# Designing a nanobody against an AIG2-like protein

The target was a gamma-glutamylcyclotransferase AIG2-like domain-containing protein from Bacillota, or possibly one domain of it.

Target sequence: MYLNRLFVYGTLLPGLANYDRYLKSCKPKTFPAKAKGVMYHLLQDGYPIVQDGEGEVKGVIFESPELLVILPEIDEIHKFTGVESQSDLIREIRDVTNLETGETVKAHMYLWPPTKAHWLEESAEVIEHGDWLKFLHQKN

Starting nanobody (VHH): QLQLVESGGGLVQAGGSMRLSCAASGTIKSYPVGWHRQAPGKQRELVAKILGKNTEYDDSVKGRFTISRDNTKNTVYLQMNSLKVEDTAVYYCAASGLLSSSPKYWGQGTQVTVSS

In silico complex, binder last:
């Protein structure tokens, strides 16, 4: 049985352009969710990423039997090659809490590579509350 | 919009040295900045990259080239020593984000020609 859940926290969220482009046609079930990690705003890229850590990240579980078919395309937009040193982001299976049910489930999740943590020091800022949509609302 | 201007290229004999400058129109402190080069008939390739104290180099230039920055002048430098004919190329500086998919701001390039 293939894992058919993806946890998203950034540009793939419902209401943002990449949802319409990549996920909407799958007619997925969506659930508000949270995952462990620390969210950063990449200053010059304008996108969020999550580094492994003790923080909390708000997002959405996307569930569809079609996920396996589209996952290579989603990997491409994150530049995940299967090799950490050759990737912008890595994809891992993580525990994610479904906020409608309270249950912890497994989902695919894109993360900042641990070996590239030092690059964040000058070009990223922490989003303490871990909520990308809230961050966008707070911008002037 | 960030603008970049390269300078310092020219003709140099093999074994010689040259320093390239990339002057930015605004603050570049939080930008990764790279030097790239394009030899005739070849694809543009990254030579060196800097962000803060972190640097990376292509293996072909390690030990010979040094990338550095002066944030007060918004300028990035490439010091090139022990130059080889194979280093002949147009050299471009680029400022970008951390993701490879993000747009780059490119300079117009400066020609470096290494004669034997």
């Amino acid at each position: 049985m293939y894992l058919n859940r993806l946890f998203v926290y950034g540009t793939l969220l419902p209401g943002l352009a990449n949802y319409d482009r990549y996920l909407k046609s799958c007619k997925p079930k969506t659930f508000p969710a949270k995952a462990k990690g620390v969210m950063y705003h990449l200053l010059q890229d304008g996108y969020p990423i999550v580094q492994d850590g003790e923080g909390e990240v708000k997002g959405v579980i996307f569930e569809s039997p079609e996920l396996l078919v589209i996952l290579p395309e989603i990997d491409e937009i994150h530049k995940f090659t299967g090799v950490e040193s050759q990737s912008d982001l890595i994809r891992e299976i993580r525990d994610v809490t479904n906020l409608e049910t309270g249950e912890t489930v497994k989902a695919h999740m894109y993360l900042w590579p641990p070996t590239k943590a030092h690059w964040l020091e000058e070009s990223a800022e922490v989003i303490e509350h871990g909520d990308w949509l809230k961050f966008l609302h707070q911008k002037n | 919009q960030l603008q970049l201007v390269e300078s310092g290229g020219g003709l140099v004999q093999a074994g010689g040295s040259m320093r390239l400058s990339c002057a930015a129109s605004g603050t570049i402190k939080s930008y990764p900045v790279g030097w790239h080069r394009q030899a005739p008939g070849k694809q543009r390739e990254l030579v060196a990259k800097i962000l803060g104290k972190n640097t990376e180099y292509d293996d072909s230039v390690k030990g010979r080239f040094t990338i550095s920055r002066d944030n007060t002048k918004n300028t990035v430098y490439l010091q090139m020593n022990s130059l080889k004919v194979e280093d002949t190329a147009v050299y471009y500086c680029a400022a970008s984000g951390l993701l490879s998919s993000s747009p780059k701001y490119w300079g117009q390039g400066t020609q470096v020609t290494v004669s034997s």

The site on the target comprised a helix from His118 to Ser123, a strand-and-loop stretch from Leu42 to Tyr47, and the loop residues Lys79, Asp88 and Trp112. Numbering is sequential along each chain and follows no antibody scheme.

Nothing was assayed: all structures and effects on binding were model predictions. Each candidate was made from the best design so far, called the parent, and compared with it.

## 1. G97L and L98V

In the binder's CDR3, Gly97 lay at the edge of target Gln44 and Asp45. Leu98 rested against target Trp112, Trp119 and Ser123, with a backbone hydrogen bond to Asp45. Once G97L and L98V were introduced, the predicted interaction weakened sharply. The complex could not be modelled reliably, so neither mutation could be singled out.

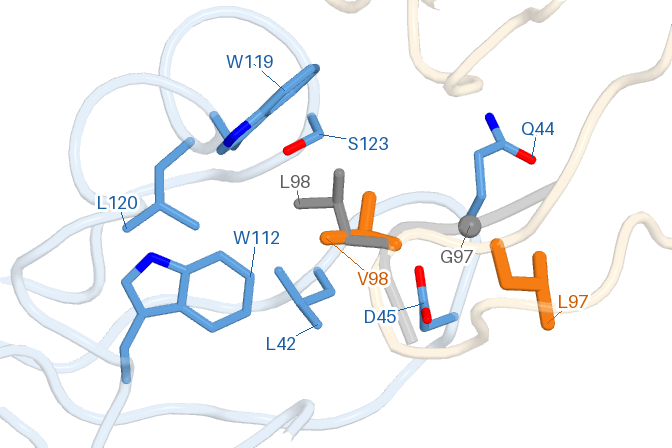
G97L and L98V near target Gln44, Asp45, Trp112 and Trp119, with old side chains gray, new ones orange and target residues blue. Dashes in these pictures mark polar contacts in a single prediction; the discussion ignores those that don't recur across predictions.

## 2. L98M and S102R

This candidate changed Leu98 together with Ser102, which hydrogen-bonded to target Asp45. Basically, L98M and S102R pushed predicted binding downward. Met98 kept the leucine's contacts and reached target Leu120, but Arg102 found no stable partner. Losing the serine's bond may have mattered, though the mutations were not separated.

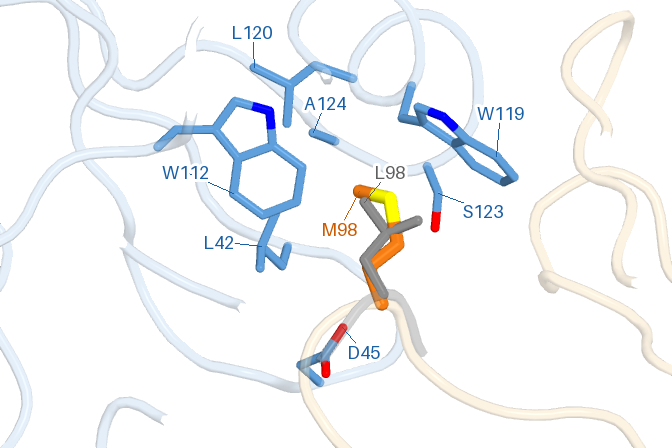
L98M among target Trp112, Trp119, Leu120 and Ser123.

## 3. P32I

Pro32 in CDR1 only grazed target Ser123. The P32I variant was predicted to gain affinity and became the parent. Ile32 made marginal contact with target Trp119, and binder Leu98 now reached target Leu120. Replacing the rigid proline may have let the loops settle better against the helix.

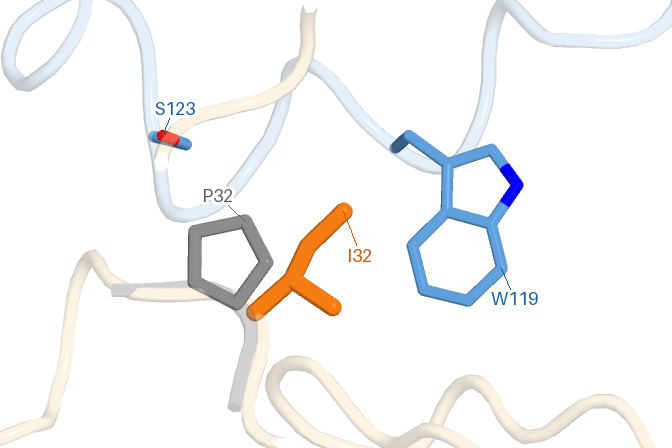
P32I beside target Trp119 and Ser123.

## 4. L99Y

Leu99 in CDR3 sat against target Leu42, Asp45, Tyr47 and Asp88, with a backbone hydrogen bond to Asp45. The predicted effect of L99Y was much weaker binding. Tyr99 kept all these partners, so lost contacts did not explain the result. Its larger, polar-tipped ring may have fitted the space poorly.

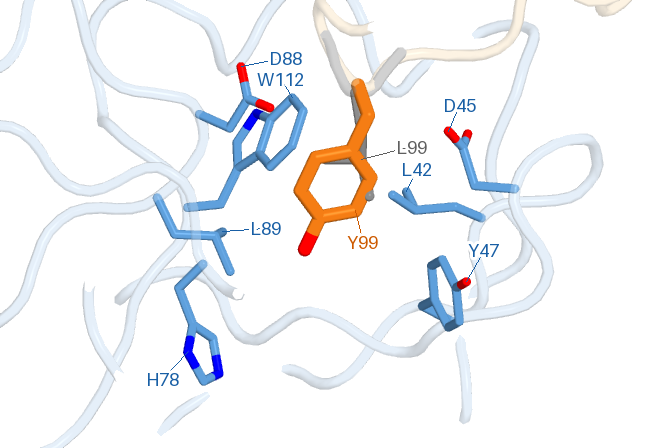
L99Y among target Leu42, Asp45, Tyr47 and Asp88.

## 5. T55V and G97N

The binder received T55V, where the CDR2 threonine skimmed target Trp119, and G97N, at the margin of target Gln44 and Asp45. The computed outcome was a steep decline in binding, without a trustworthy complex. Both candidates replacing Gly97 had now behaved this way, suggesting a need for glycine's size or flexibility, although each carried another mutation.

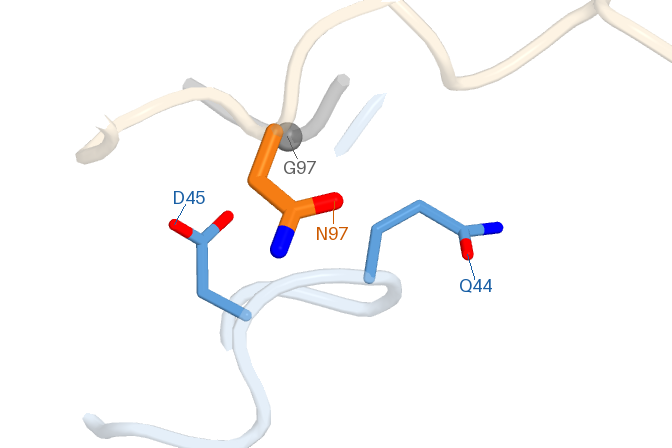
G97N beside target Gln44 and Asp45.

## 6. S30T and L51G

Ser30 in CDR1 hydrogen-bonded to target Gln44 and, through its backbone, to Ser123. Leu51 in CDR2 leaned on target Trp119, Glu122 and Ser123. Once S30T and L51G were introduced, the modelled interaction strengthened, and both were carried forward.

Thr30 kept the hydrogen bonds and touched target Leu43, while Gly51 gave up most of the leucine's contact. Binder Lys29 now met target Glu122, binder Ile32 settled onto target Trp119, and binder Lys104 bonded to the backbone of target Gln44. Removing the leucine may have let the surrounding surfaces fit more closely.

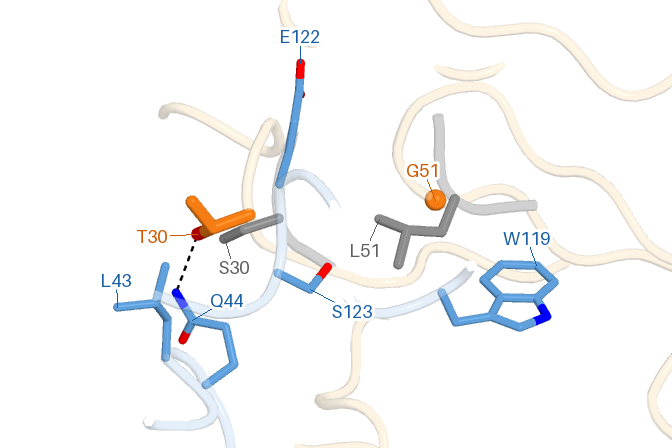
S30T and L51G with target Leu43, Gln44, Trp119, Glu122 and Ser123.

## 7. N54M and S101G

Asn54 in CDR2 contacted target His118 and Trp119 and hydrogen-bonded to the His118 backbone. Ser101 in CDR3 had no lasting partner. Basically, N54M and S101G pushed predicted binding upward, giving a new parent.

Met54 lay against the same rings without the hydrogen bond, and Gly101 remained free of the target. A flexible nonpolar side chain plausibly suited this aromatic patch, but the glycine could also have relaxed CDR3.

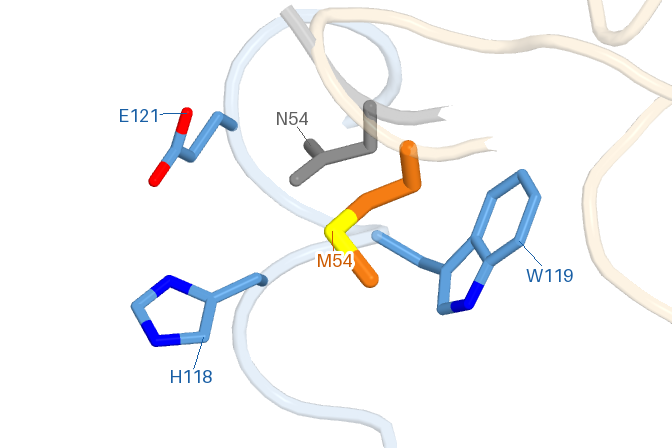
N54M near target His118, Trp119 and Glu121.

## 8. T30G

Thr30 touched target Leu43 and hydrogen-bonded to Gln44 and Ser123. The T30G variant was predicted to lose much of its affinity. Gly30 retained only the backbone bond to Ser123, and binder Lys104 lost its bond to the Gln44 side chain. The threonine probably helped hold that glutamine in position for other partners.

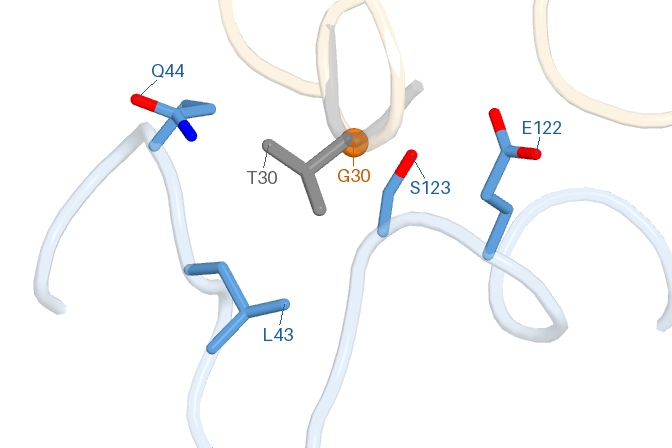
T30G beside target Leu43, Gln44 and Ser123.

## 9. Y31V

Tyr31 in CDR1 both lay against target Gln44 and hydrogen-bonded to it. The expected effect of Y31V was far weaker binding. Val31 still touched Gln44, but the hydrogen bond disappeared, as did those from binder Lys104. This again suggested an interdependent polar network around the glutamine.

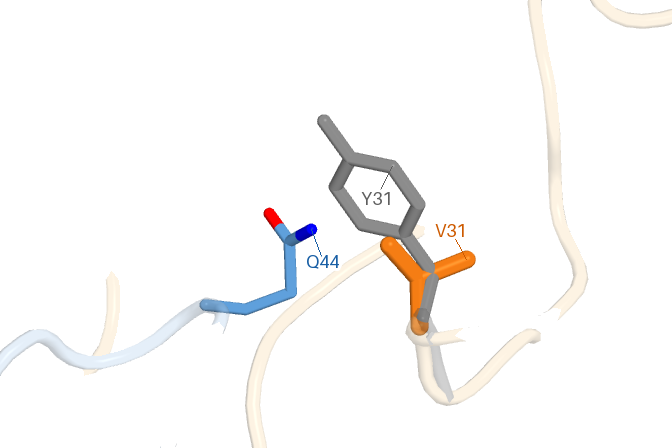
Y31V beside target Gln44.

## 10. L99V

The mutation L99V shortened the side chain lodged among target Leu42, Asp45, Tyr47 and Asp88. The predicted outcome for binding was a decline. Val99 kept the backbone bond to Asp45 and touched target Trp112, but no longer reached Leu42. With both valine and tyrosine disfavored, this space appeared to select for leucine's size and shape.

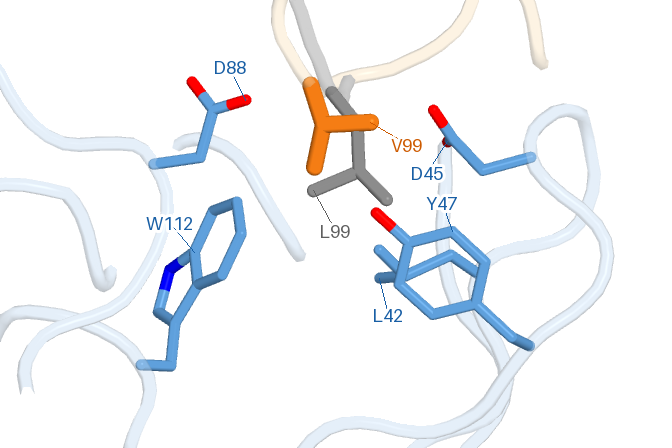
L99V among target Leu42, Asp45, Tyr47, Asp88 and Trp112.

## 11. T30G and M54R

Thr30 engaged target Leu43, Gln44 and Ser123, while Met54 covered target His118 and Trp119. Once T30G and M54R were introduced, the computed interaction weakened greatly. Arg54 kept the methionine's contacts and added a salt bridge to target Glu121, but the losses around Gln44 seen with T30G alone recurred. The new charge pair apparently could not compensate.

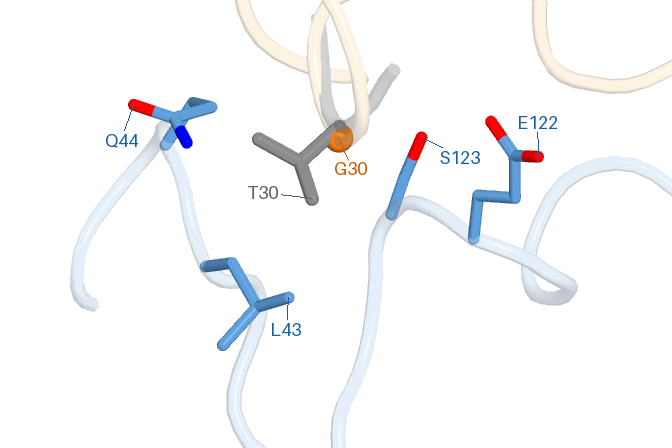
T30G with target Leu43, Gln44, Glu122 and Ser123.

## 12. T30S

T30S removed just a methyl group from the threonine facing target Leu43, Gln44 and Ser123. Basically, it left predicted binding about where it was, and the parent kept Thr30. Ser30 made the same contacts, pointing to the hydroxyl as the important feature. This also hinted that L51G drove the gain in candidate 6, although the background had since changed.

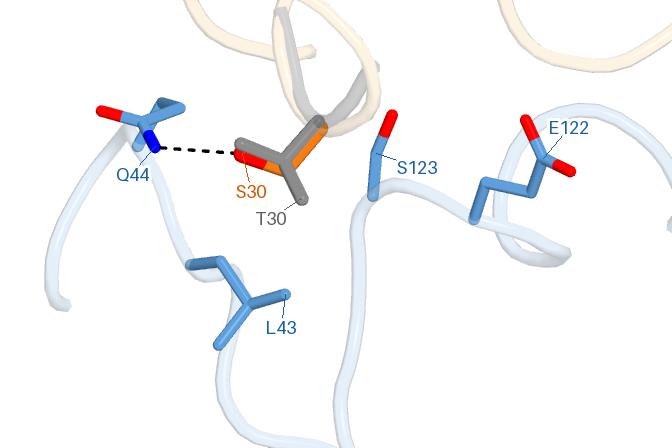
T30S near target Leu43, Gln44 and Ser123.

## 13. G52Y and L98N

Gly52 in CDR2 brushed target Glu122. Leu98 by now nestled among target Leu42, Trp112, Trp119, Leu120 and Ser123. The variant with G52Y and L98N was predicted to lose affinity heavily, and no dependable binding arrangement emerged. A polar amide would probably suit this hydrophobic pocket poorly, though the bulky tyrosine may have contributed.

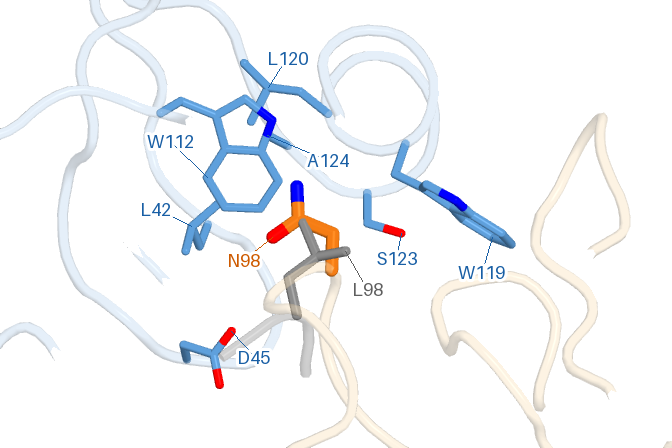
L98N among target Leu42, Trp112, Trp119 and Leu120.

## 14. I50M and L98I

Ile50 in CDR2 scarcely reached target Trp119, whereas Leu98 filled the hydrophobic pocket. The predicted effect of I50M and L98I was much weaker binding. Met50 had no persistent target contact, and Ile98 lost target Leu42 while keeping its other partners. Either the altered branching at 98 or a disturbance of CDR2 could have been responsible.

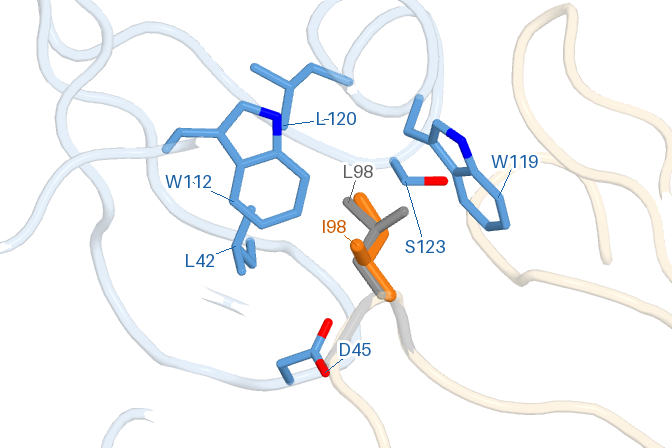
L98I with target Leu42, Trp112, Trp119 and Leu120.

## 15. Y31D and I50P

Y31D replaced the tyrosine bonded to target Gln44, and I50P the isoleucine on the fringe of target Trp119. The computed outcome was a large decline in binding, with no credible placement of the binder. Aspartate may have disrupted the Gln44 network, and proline may have distorted the CDR2 backbone.

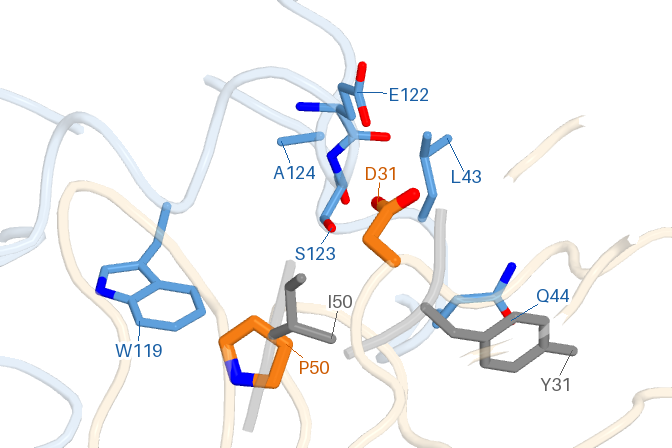
Y31D and I50P laid onto the parent's pose, with target Gln44, Trp119 and Ser123.

## 16. I50D

Here Ile50, with its slight contact to target Trp119, was changed alone. Once I50D was introduced, the predicted interaction weakened severely, and the geometry of the complex became uncertain. The isoleucine probably supported the nanobody's own fold, where burying a charge would be costly.

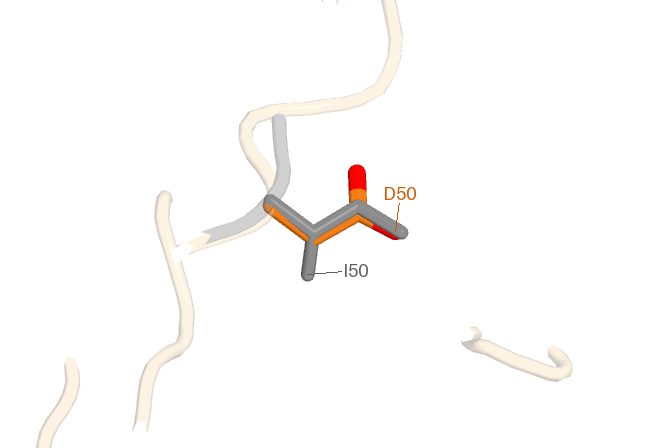
I50D laid onto the parent's pose, with no target residue near enough to draw.

## 17. I32L

Ile32 rested on target Trp119. Basically, I32L pushed modelled binding downward. Leu32 still met that ring, and binder Lys53 even gained a salt bridge to target Glu121, so the contacts did not explain the drop. Isoleucine's branching close to the backbone may have fitted better.

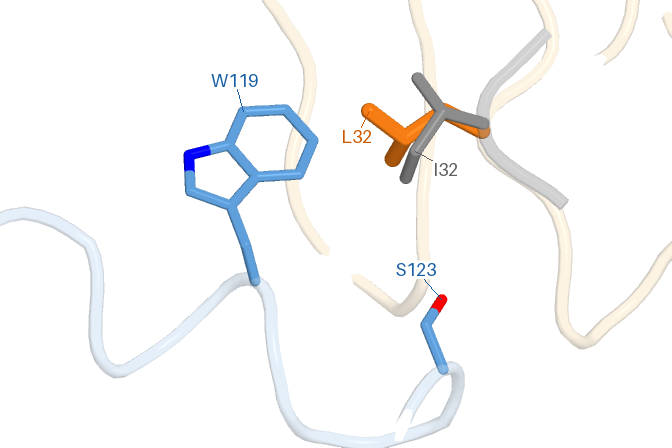
I32L beside target Trp119 and Ser123.

## 18. Y31L and K104T

Tyr31 in CDR1 and Lys104 in CDR3 both hydrogen-bonded to target Gln44. The variant with Y31L and K104T was predicted to lose a great deal of affinity. Leu31 touched Gln44 without bonding, Thr104 made no sustained contact, and binder Thr30 lost its Gln44 bond too. A new bond from binder Ser102 to target Asp45 apparently could not replace this network.

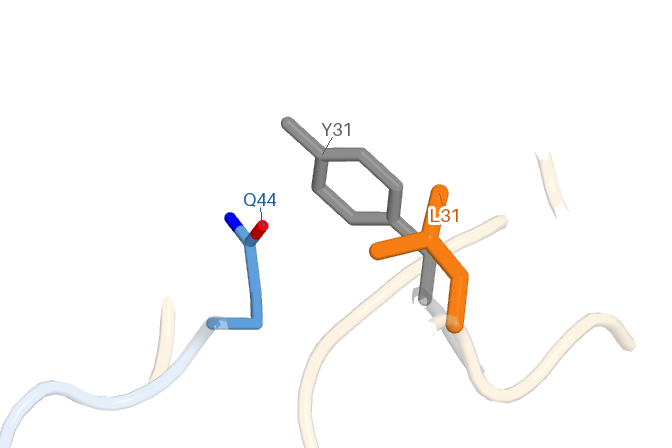
Y31L beside target Gln44.

## What this target wants from a binder

The best design was candidate 7, carrying S30T, P32I, L51G, N54M and S101G. It was predicted to bind far better than the starting nanobody, with a confidently modelled interface.

Final sequence: QLQLVESGGGLVQAGGSMRLSCAASGTIKTYIVGWHRQAPGKQRELVAKIGGKMTEYDDSVKGRFTISRDNTKNTVYLQMNSLKVEDTAVYYCAASGLLSGSPKYWGQGTQVTVSS

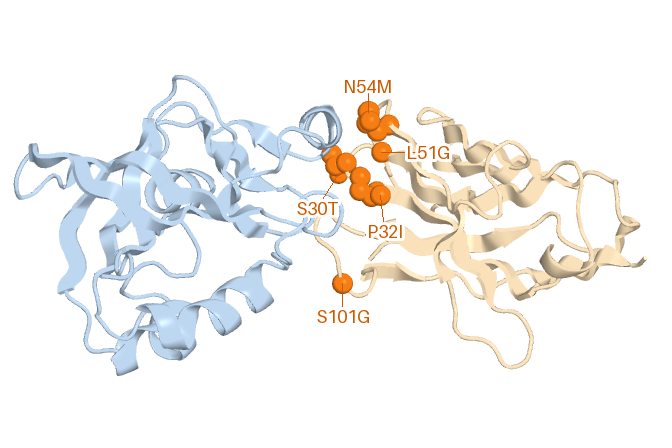
The whole final complex, with the target pale blue, the binder pale orange and side chains that differ from the start as orange spheres.

The predictions favored a polar network around target Gln44, built from threonine or serine at binder position 30, tyrosine at 31 and probably lysine at 104. In CDR3 they favored leucine at 99 and, on evidence from paired mutations, at 98. These leucines filled the hydrophobic surface around target Leu42 while their backbones bonded to Asp45, and binder Ser100 bonded to target Asp88.

Along the target helix, the favored combination placed binder Ile32 and Met54 against Trp119, with glycine at 51. Binder Lys49 and Glu56 also flanked that ring, and framework Arg69 formed a salt bridge with target Glu122.

The predictions argued against stripping hydrogen-bonding groups from the partners of target Gln44, resizing binder Leu99, placing aspartate at binder position 50 and, less certainly, replacing binder Gly97. Neither candidate that gained a salt bridge to target Glu121 was predicted to improve on its parent.